A tryptophan near the N terminus, set in a helix with a leucine beside it and a glycine one turn on, marks the site that a nanobody addresses on this helix-turn-helix transcriptional regulator from Enterobacterales. All structures here are models, and the effects on binding are computed estimates, untested by experiment.

Target: MTAYELRLWRCGMGWTQERASEELGVSFPTYKRMELKRNGKLPATIPLTVEYATTTLTLKAMLQGFHQMNKAQVLIQLQQILSGDRNDT

Starting nanobody: EVQLVESGGGLVQPGGSLRLSCAASGFTSSYLYSSWVRQAPGKGLEWVATIVDNSGYTDYVDSVKGRFTISRDNAKKSLYLQMNSLRAEDTAVYYCAKSFYYPRTGNFAYRGQGTLVTVSS

The two are predicted to dock like this:
Amino acid sequence: MTAYELRLWRCGMGWTQERASEELGVSFPTYKRMELKRNGKLPATIPLTVEYATTTLTLKAMLQGFHQMNKAQVLIQLQQILSGDRNDT
Amino acid sequence: EVQLVESGGGLVQPGGSLRLSCAASGFTSSYLYSSWVRQAPGKGLEWVATIVDNSGYTDYVDSVKGRFTISRDNAKKSLYLQMNSLRAEDTAVYYCAKSFYYPRTGNFAYRGQGTLVTVSS
């Protein structure tokens, strides 16, 4: 997961960085550093635990929309949400 | 039934412009993300641009920044990609996609059939 992907996720949830830090259980300064694009020597790595937490929070948000979807739509969305960099070979 | 139909592709010279359209139908849920992805001949899917449906926040892959503009029309349920200053490396089949999760390479299972863009002299 990259800094841009984390920012896209947070914007999709409709949250401020402060709200996102609270939902993820990380400090606000730590969250801000995770969203920073790299201009330095080495790119920042978003912890895998944070990536899993974003997946869980997305699933919780999606539950409110399930009654508007058929079975095929739900399966497509679960595949998209549960696909990760580790599983995309 | 959700359907996405891309259009507006064609043959264009380098430096030219095209505007891609995506008509969405059957959407009764609020998807969070609308995206354009592309697949160059013999290559995998590449994310191009995303607009966040509820805020209008946009982001682009670096190679198209300043040349491509993603937009939408909620009344027409349409997504657009304005492509300017086209280059040969922009040659690809372009797909629109909608999702509840941020865009990732290889996880755009919910997309249309695509529209071919060829940039050649």

At the outset, binder Tyr101 and Tyr102 lie against target Trp9, and binder Tyr33 hydrogen-bonds to its backbone. CDR2 covers target Arg7, Leu8, Cys11 and Gly12, while binder Phe100 reaches target Met62 and Met69. Each mutant is made from, and compared with, the best design so far, called the parent sequence.

With S29D, Y31F and Y57E, the modeled interface is about as stable as before. Binder Glu57 forms a salt bridge with target Arg7 but gives up the tyrosine's packing, and binder Phe31 meets target Met69. Gains and losses appear to cancel, and the parent sequence stays.

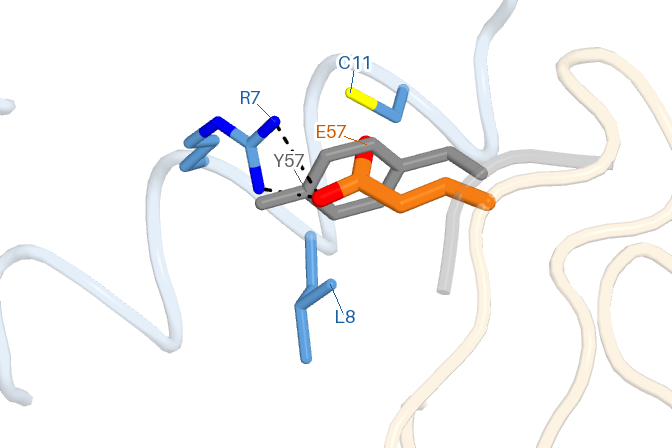
Y57E beside target Arg7, Leu8 and Cys11, with the old side chain gray, the new one orange and target residues blue. The close-ups each come from a single predicted structure, whose polar contacts are dashed; the text goes by what most predictions agree on, which may be fewer bonds.

The V52S mutant is predicted to bind less favorably than the parent sequence. In CDR2, the valine rests on target Cys11 and Gly12. The serine mutant has no reliable pose, so lost nonpolar contact is only a possible cause.

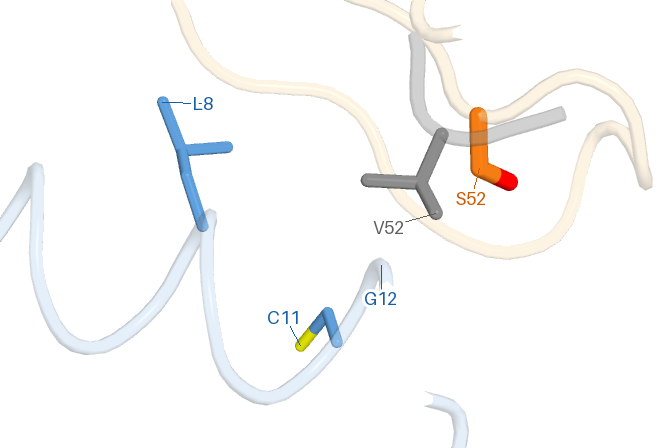
V52S laid onto the parent's pose, near target Leu8, Cys11 and Gly12.

Together, T28H, R104N and T105R are computed to be affinity-neutral. CDR3 loses the salt bridge from its Arg104 to target Glu51, while binder Asp59 and Asp62 pair with target Arg7 and Lys37, perhaps in compensation.

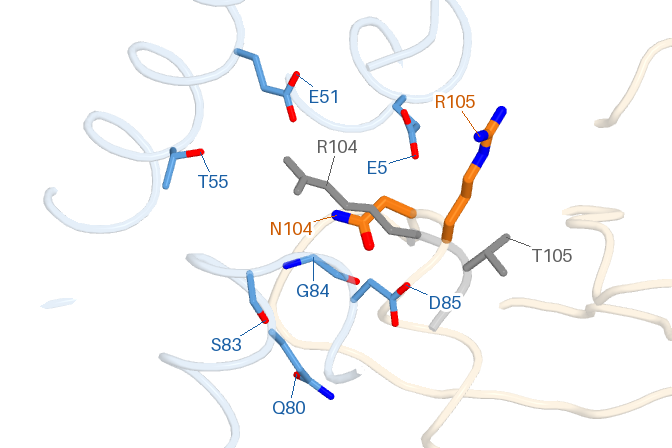
R104N and T105R, with target Glu5, Glu51 and Gly84.

Following N54R and Y57L in CDR2, the binder is expected to hold the target about as tightly. Leucine covers target Arg7, Leu8 and Cys11 as tyrosine does, suggesting that a ring is unnecessary here. The arginine only grazes the target and lacks the asparagine's hydrogen bond to the Gly12 backbone.

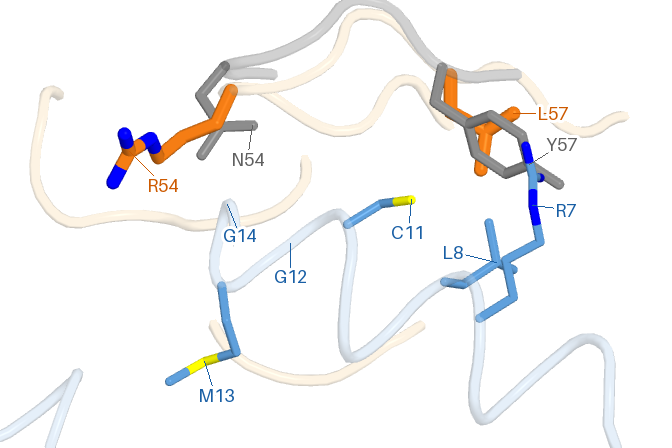
Y57L and N54R along target Arg7, Leu8 and Cys11 through Gly14.

After D59W, A109S and Y110N, the predicted stability of the interface is little changed. Binder Trp59 settles against target Tyr4 and Leu8, where aspartate offers little, but removing binder Tyr110 sacrifices contact with target Ile76. One change may offset the other.

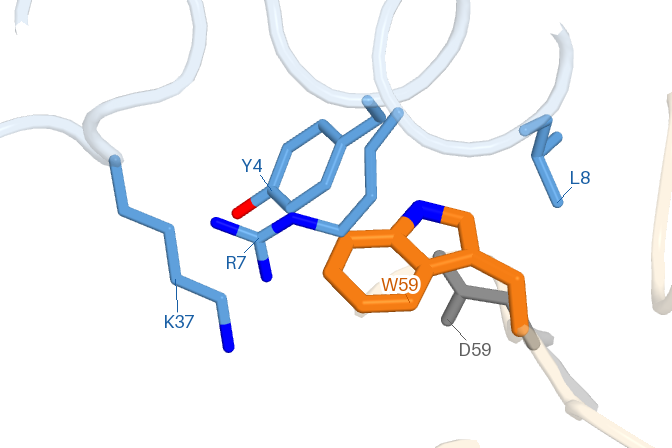
D59W among target Tyr4, Arg7, Leu8 and Lys37.

In the models, the mutant bearing S29D, L32Y and N107E binds less favorably, and its placement is uncertain. In the parent sequence, Leu32 touches target Gly12 and the Asn107 backbone bonds to target Gln80. Added negative charge may be unwelcome, but no single replacement can be blamed.

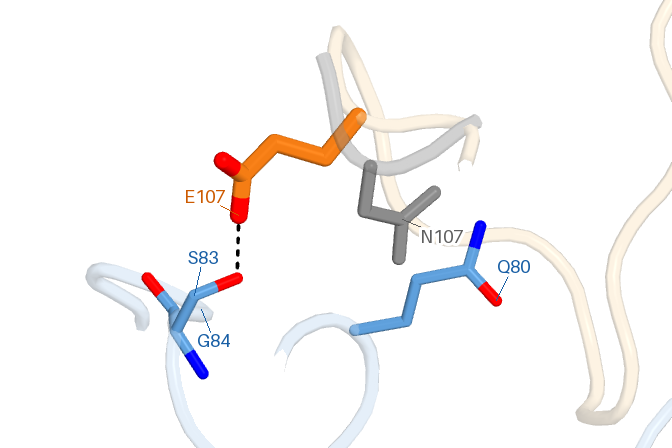
N107E near target Gln80, Ser83 and Gly84.

S29F alone is predicted to be neutral for affinity. The CDR1 serine skims target Gly65, Gln68 and Met69, whereas phenylalanine lies against Met69. Aromatic rings suit methionine, but this contact may be too peripheral to matter.

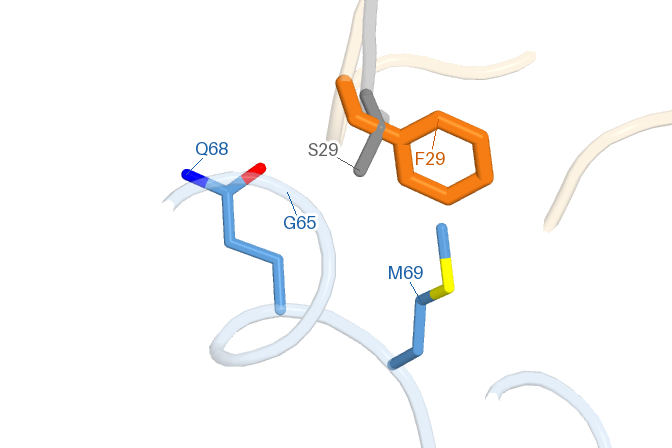
S29F beside target Gly65, Gln68 and Met69.

With S29D, Y31F and L32Y, expected binding is about as tight as before. Binder Phe31 reaches target Met69, and binder position 32 exchanges target Gly12 for Ala61. Tolerance of S29D and L32Y here casts suspicion on N107E in the earlier mutant, although Y31F clouds the comparison. The starting nanobody remains the parent sequence.

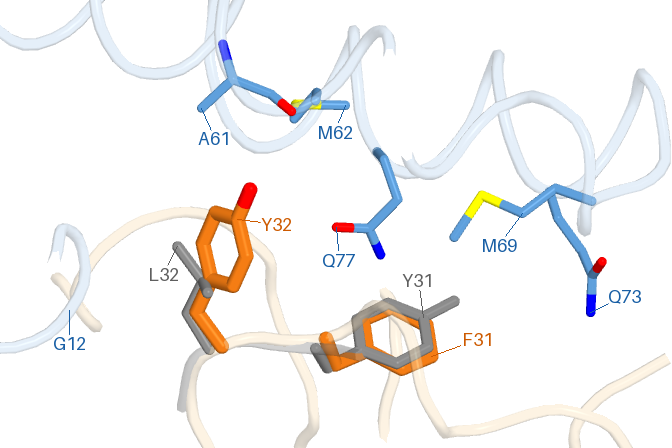
L32Y and Y31F, with target Gly12, Ala61, Met69 and Gln77.

The modeled interface after N54R, Y57L and D59R is far more stable, and this mutant becomes the parent sequence. The pose shifts. Where binder Asp59 scarcely reaches target Tyr4, Arg59 lies along Tyr4 and Leu8 and forms a salt bridge with target Glu5. Binder Leu57 and the binder's Thr58 backbone also engage Tyr4, and binder Arg54 meets target Gly14. Since N54R with Y57L is neutral, D59R makes the difference in this background, probably because arginine offers both a nonpolar stem and a complementary charge.

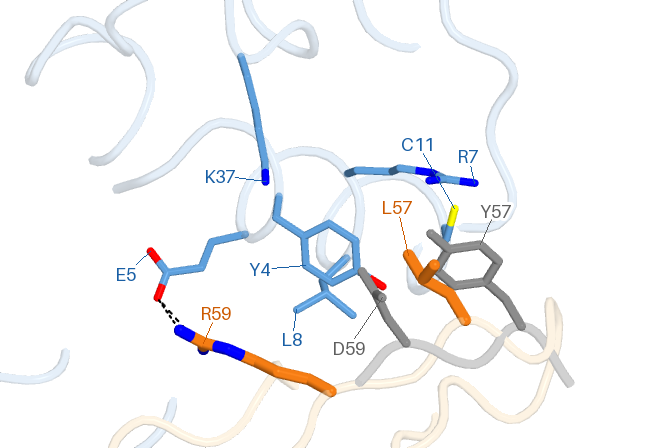
Y57L and D59R against target Tyr4, Glu5, Arg7, Leu8 and Cys11.

The F100N mutant is computed to bind less favorably than this new parent. The CDR3 phenylalanine spans target Met62, Met69 and Gln77. Asparagine keeps Met62 and hydrogen-bonds to Gln77, but Met69 is released and the pose moves. A small amide seems a poor substitute for a ring between methionines.

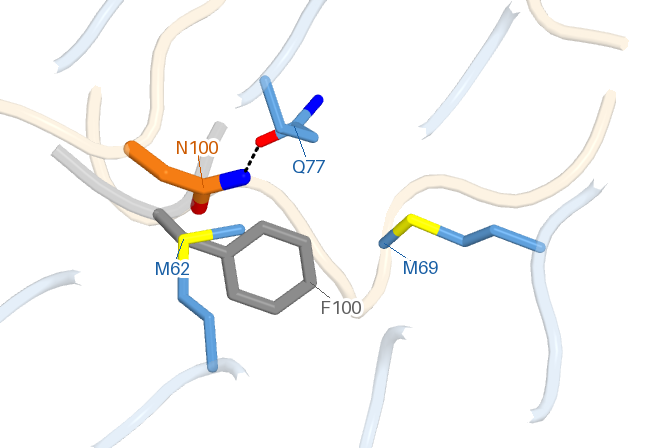
F100N among target Met62, Met69 and Gln77.

The combination of Y31L, Y102W and T105N is predicted to reduce affinity. Binder Trp102 keeps the tyrosine's partners, but binder position 31 leaves target Met13 and Ala61, and position 105 loses its hydrogen bond to target Gln80. These losses could explain the result, though the larger ring is not cleared.

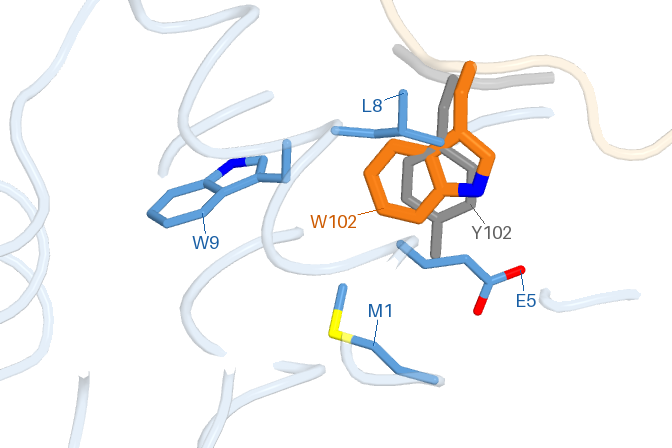
Y102W beside target Met1, Glu5, Leu8 and Trp9.

Following Y101K and F108L in CDR3, the binder is expected to bind more tightly, and both replacements are carried forward. Lysine forgoes the tyrosine's contacts with target Trp9, Thr54 and Thr58, bonding instead to the Ile81 backbone and, through its own backbone, to Gln80. In the shifted pose, binder Leu108 rests on target Gln80 and binder Arg104 pairs with target Glu5. Neither replacement can be credited alone.

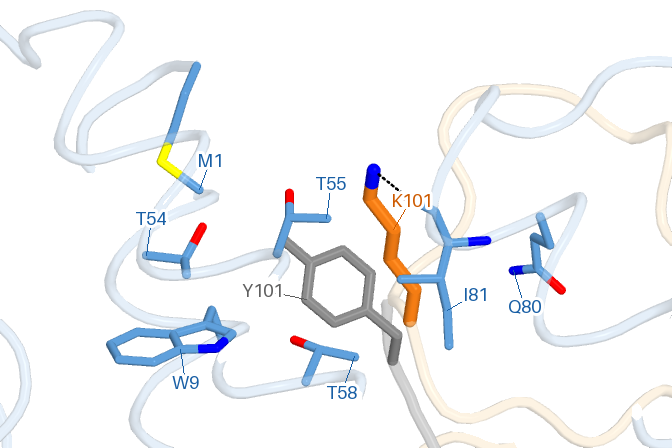
Y101K, with target Trp9, Thr54, Thr58, Gln80 and Ile81.

After Y102G, the predicted interface is far less stable, and no dependable pose emerges. The tyrosine covers target Glu5, Leu8 and Trp9. Glycine removes that surface and probably loosens CDR3 as well.

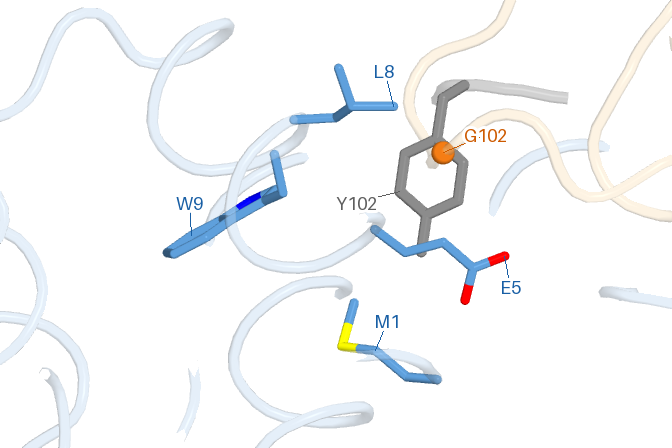
Y102G near target Met1, Glu5, Leu8 and Trp9.

In the modeled complex, the mutant with S30N, L32N and V52S binds more favorably, and it becomes the parent sequence. Binder Asn30 and Asn32 turn glancing contacts into packing against target Gly65 and Gly12, respectively; glycines leave backbone accessible, which may suit compact polar groups. Binder Tyr33 regains its bond to the target's Trp9 backbone. Binder Ser52 touches target Cys11 as valine does, so its earlier penalty either depends on context or is outweighed here.

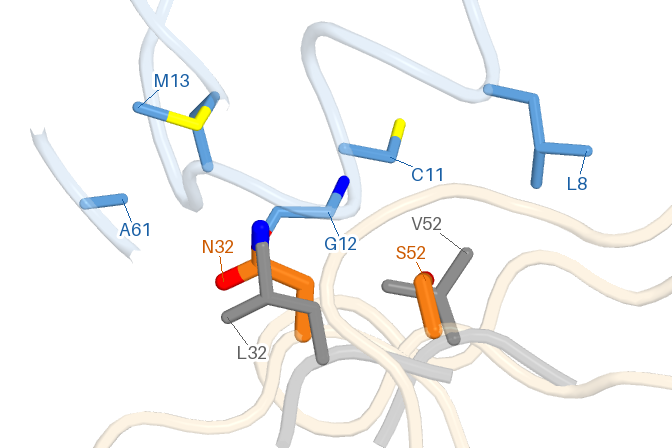
V52S and L32N, with target Cys11, Gly12, Met13 and Ala61.

Y31F is computed to reduce affinity sharply. Without its hydroxyl, this CDR1 residue loses hold of target Met69, and binder Tyr33 and Leu57 lose contacts along the target's N-terminal helix. The same replacement appears in earlier neutral mutants, so the hydroxyl may matter only in certain surroundings. The contacts do not reveal why.

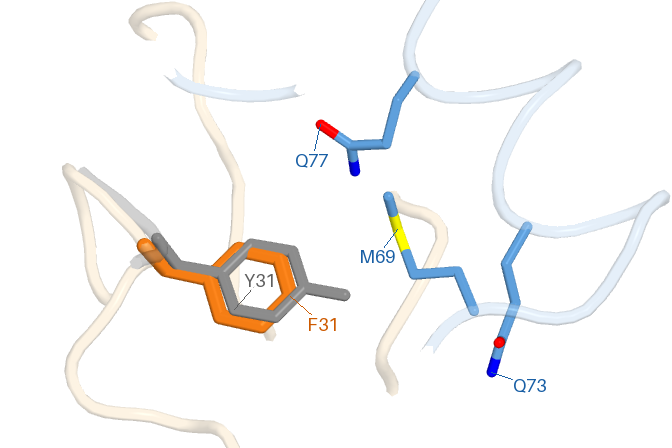
Y31F beside target Met69, Gln73 and Gln77.

With the reversion K101Y, the binder is expected to bind more tightly, and the replacement is kept. Lysine touches target Gln80 and Ile81, whereas tyrosine fits against Trp9, Thr54, Thr55, Thr58 and Ile81, with hydrogen bonds to Thr54 and, from its backbone, Gln80. A ring with a polar tip seems well matched to this mixed surface. The earlier gain may therefore owe more to F108L than to lysine.

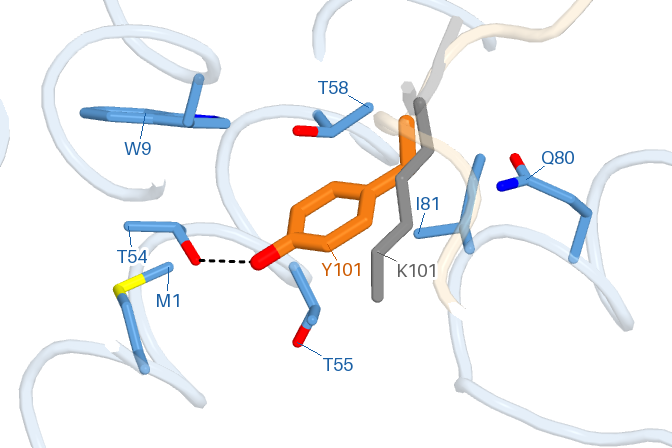
K101Y among target Trp9, Thr54, Thr55, Thr58 and Ile81.

The interface after Y31N, Y33M and N107K is predicted to be far less stable, with no trustworthy pose. In the parent sequence, Tyr31 leans on target Gln77, Tyr33 bonds to the backbone of target Leu8 and Trp9, and Asn107 is marginal. Methionine cannot reproduce the tyrosine's hydrogen bonding, a plausible but unisolated cause.

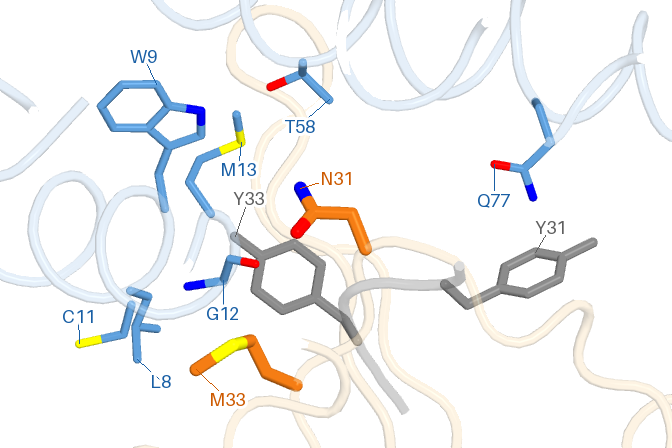
Y33M and Y31N, with target Leu8, Trp9, Gly12 and Gln77.

The mutant combining N30L, S55N and L57N is computed to bind far less favorably and cannot be placed with confidence. The parent's Asn30 only brushes the target, but its Ser55 sits against target Cys11 and its Leu57 covers target Tyr4, Arg7, Leu8 and Cys11. Putting an amide on that largely nonpolar patch is probably costly, although the other replacements may contribute.

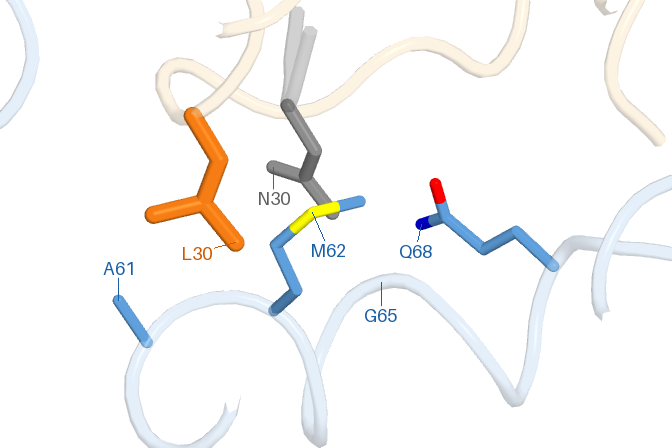
N30L near target Ala61, Met62, Gly65 and Gln68.

The best design overall is thus the parent sequence left by K101Y, which differs from the start by S30N, L32N, V52S, N54R, Y57L, D59R and F108L. Its interface is modeled with confidence, and its predicted binding is far better than that of the starting nanobody.

Final nanobody: EVQLVESGGGLVQPGGSLRLSCAASGFTSNYNYSSWVRQAPGKGLEWVATISDRSGLTRYVDSVKGRFTISRDNAKKSLYLQMNSLRAEDTAVYYCAKSFYYPRTGNLAYRGQGTLVTVSS

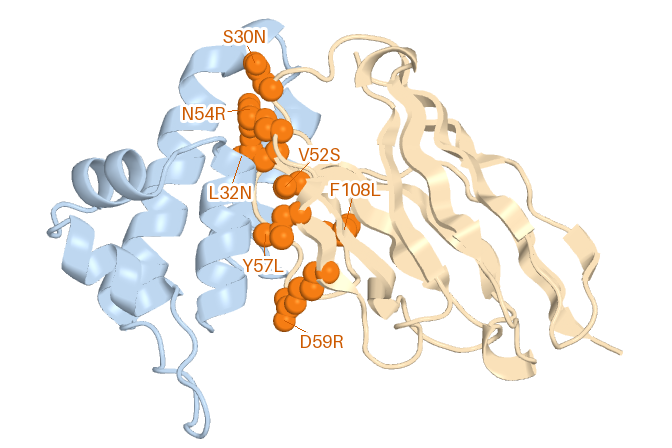
The final complex, with the target pale blue, the binder pale orange and side chains that differ from the start as orange spheres.

For this target, the predictions favor an aromatic core: binder Tyr101 and Tyr102 around target Trp9, Phe100 against target Met62 and Met69, and Tyr31 with its hydroxyl intact. Binder Tyr33 appears to belong to this core through its bonds to the target backbone, though it is never replaced alone. Along the target's N-terminal helix, they favor a nonpolar side chain at binder position 57 and an arginine at 59 that covers target Tyr4 and Leu8 while pairing with Glu5. Compact polar residues at binder positions 30, 32 and 52 are favored as a set, and leucine probably helps at 108.

The predictions argue against shrinking the core rings and, less directly, against asparagine at binder position 57 or an acid at 107. They also discourage assuming that a replacement keeps its effect once its neighbors or the pose have changed.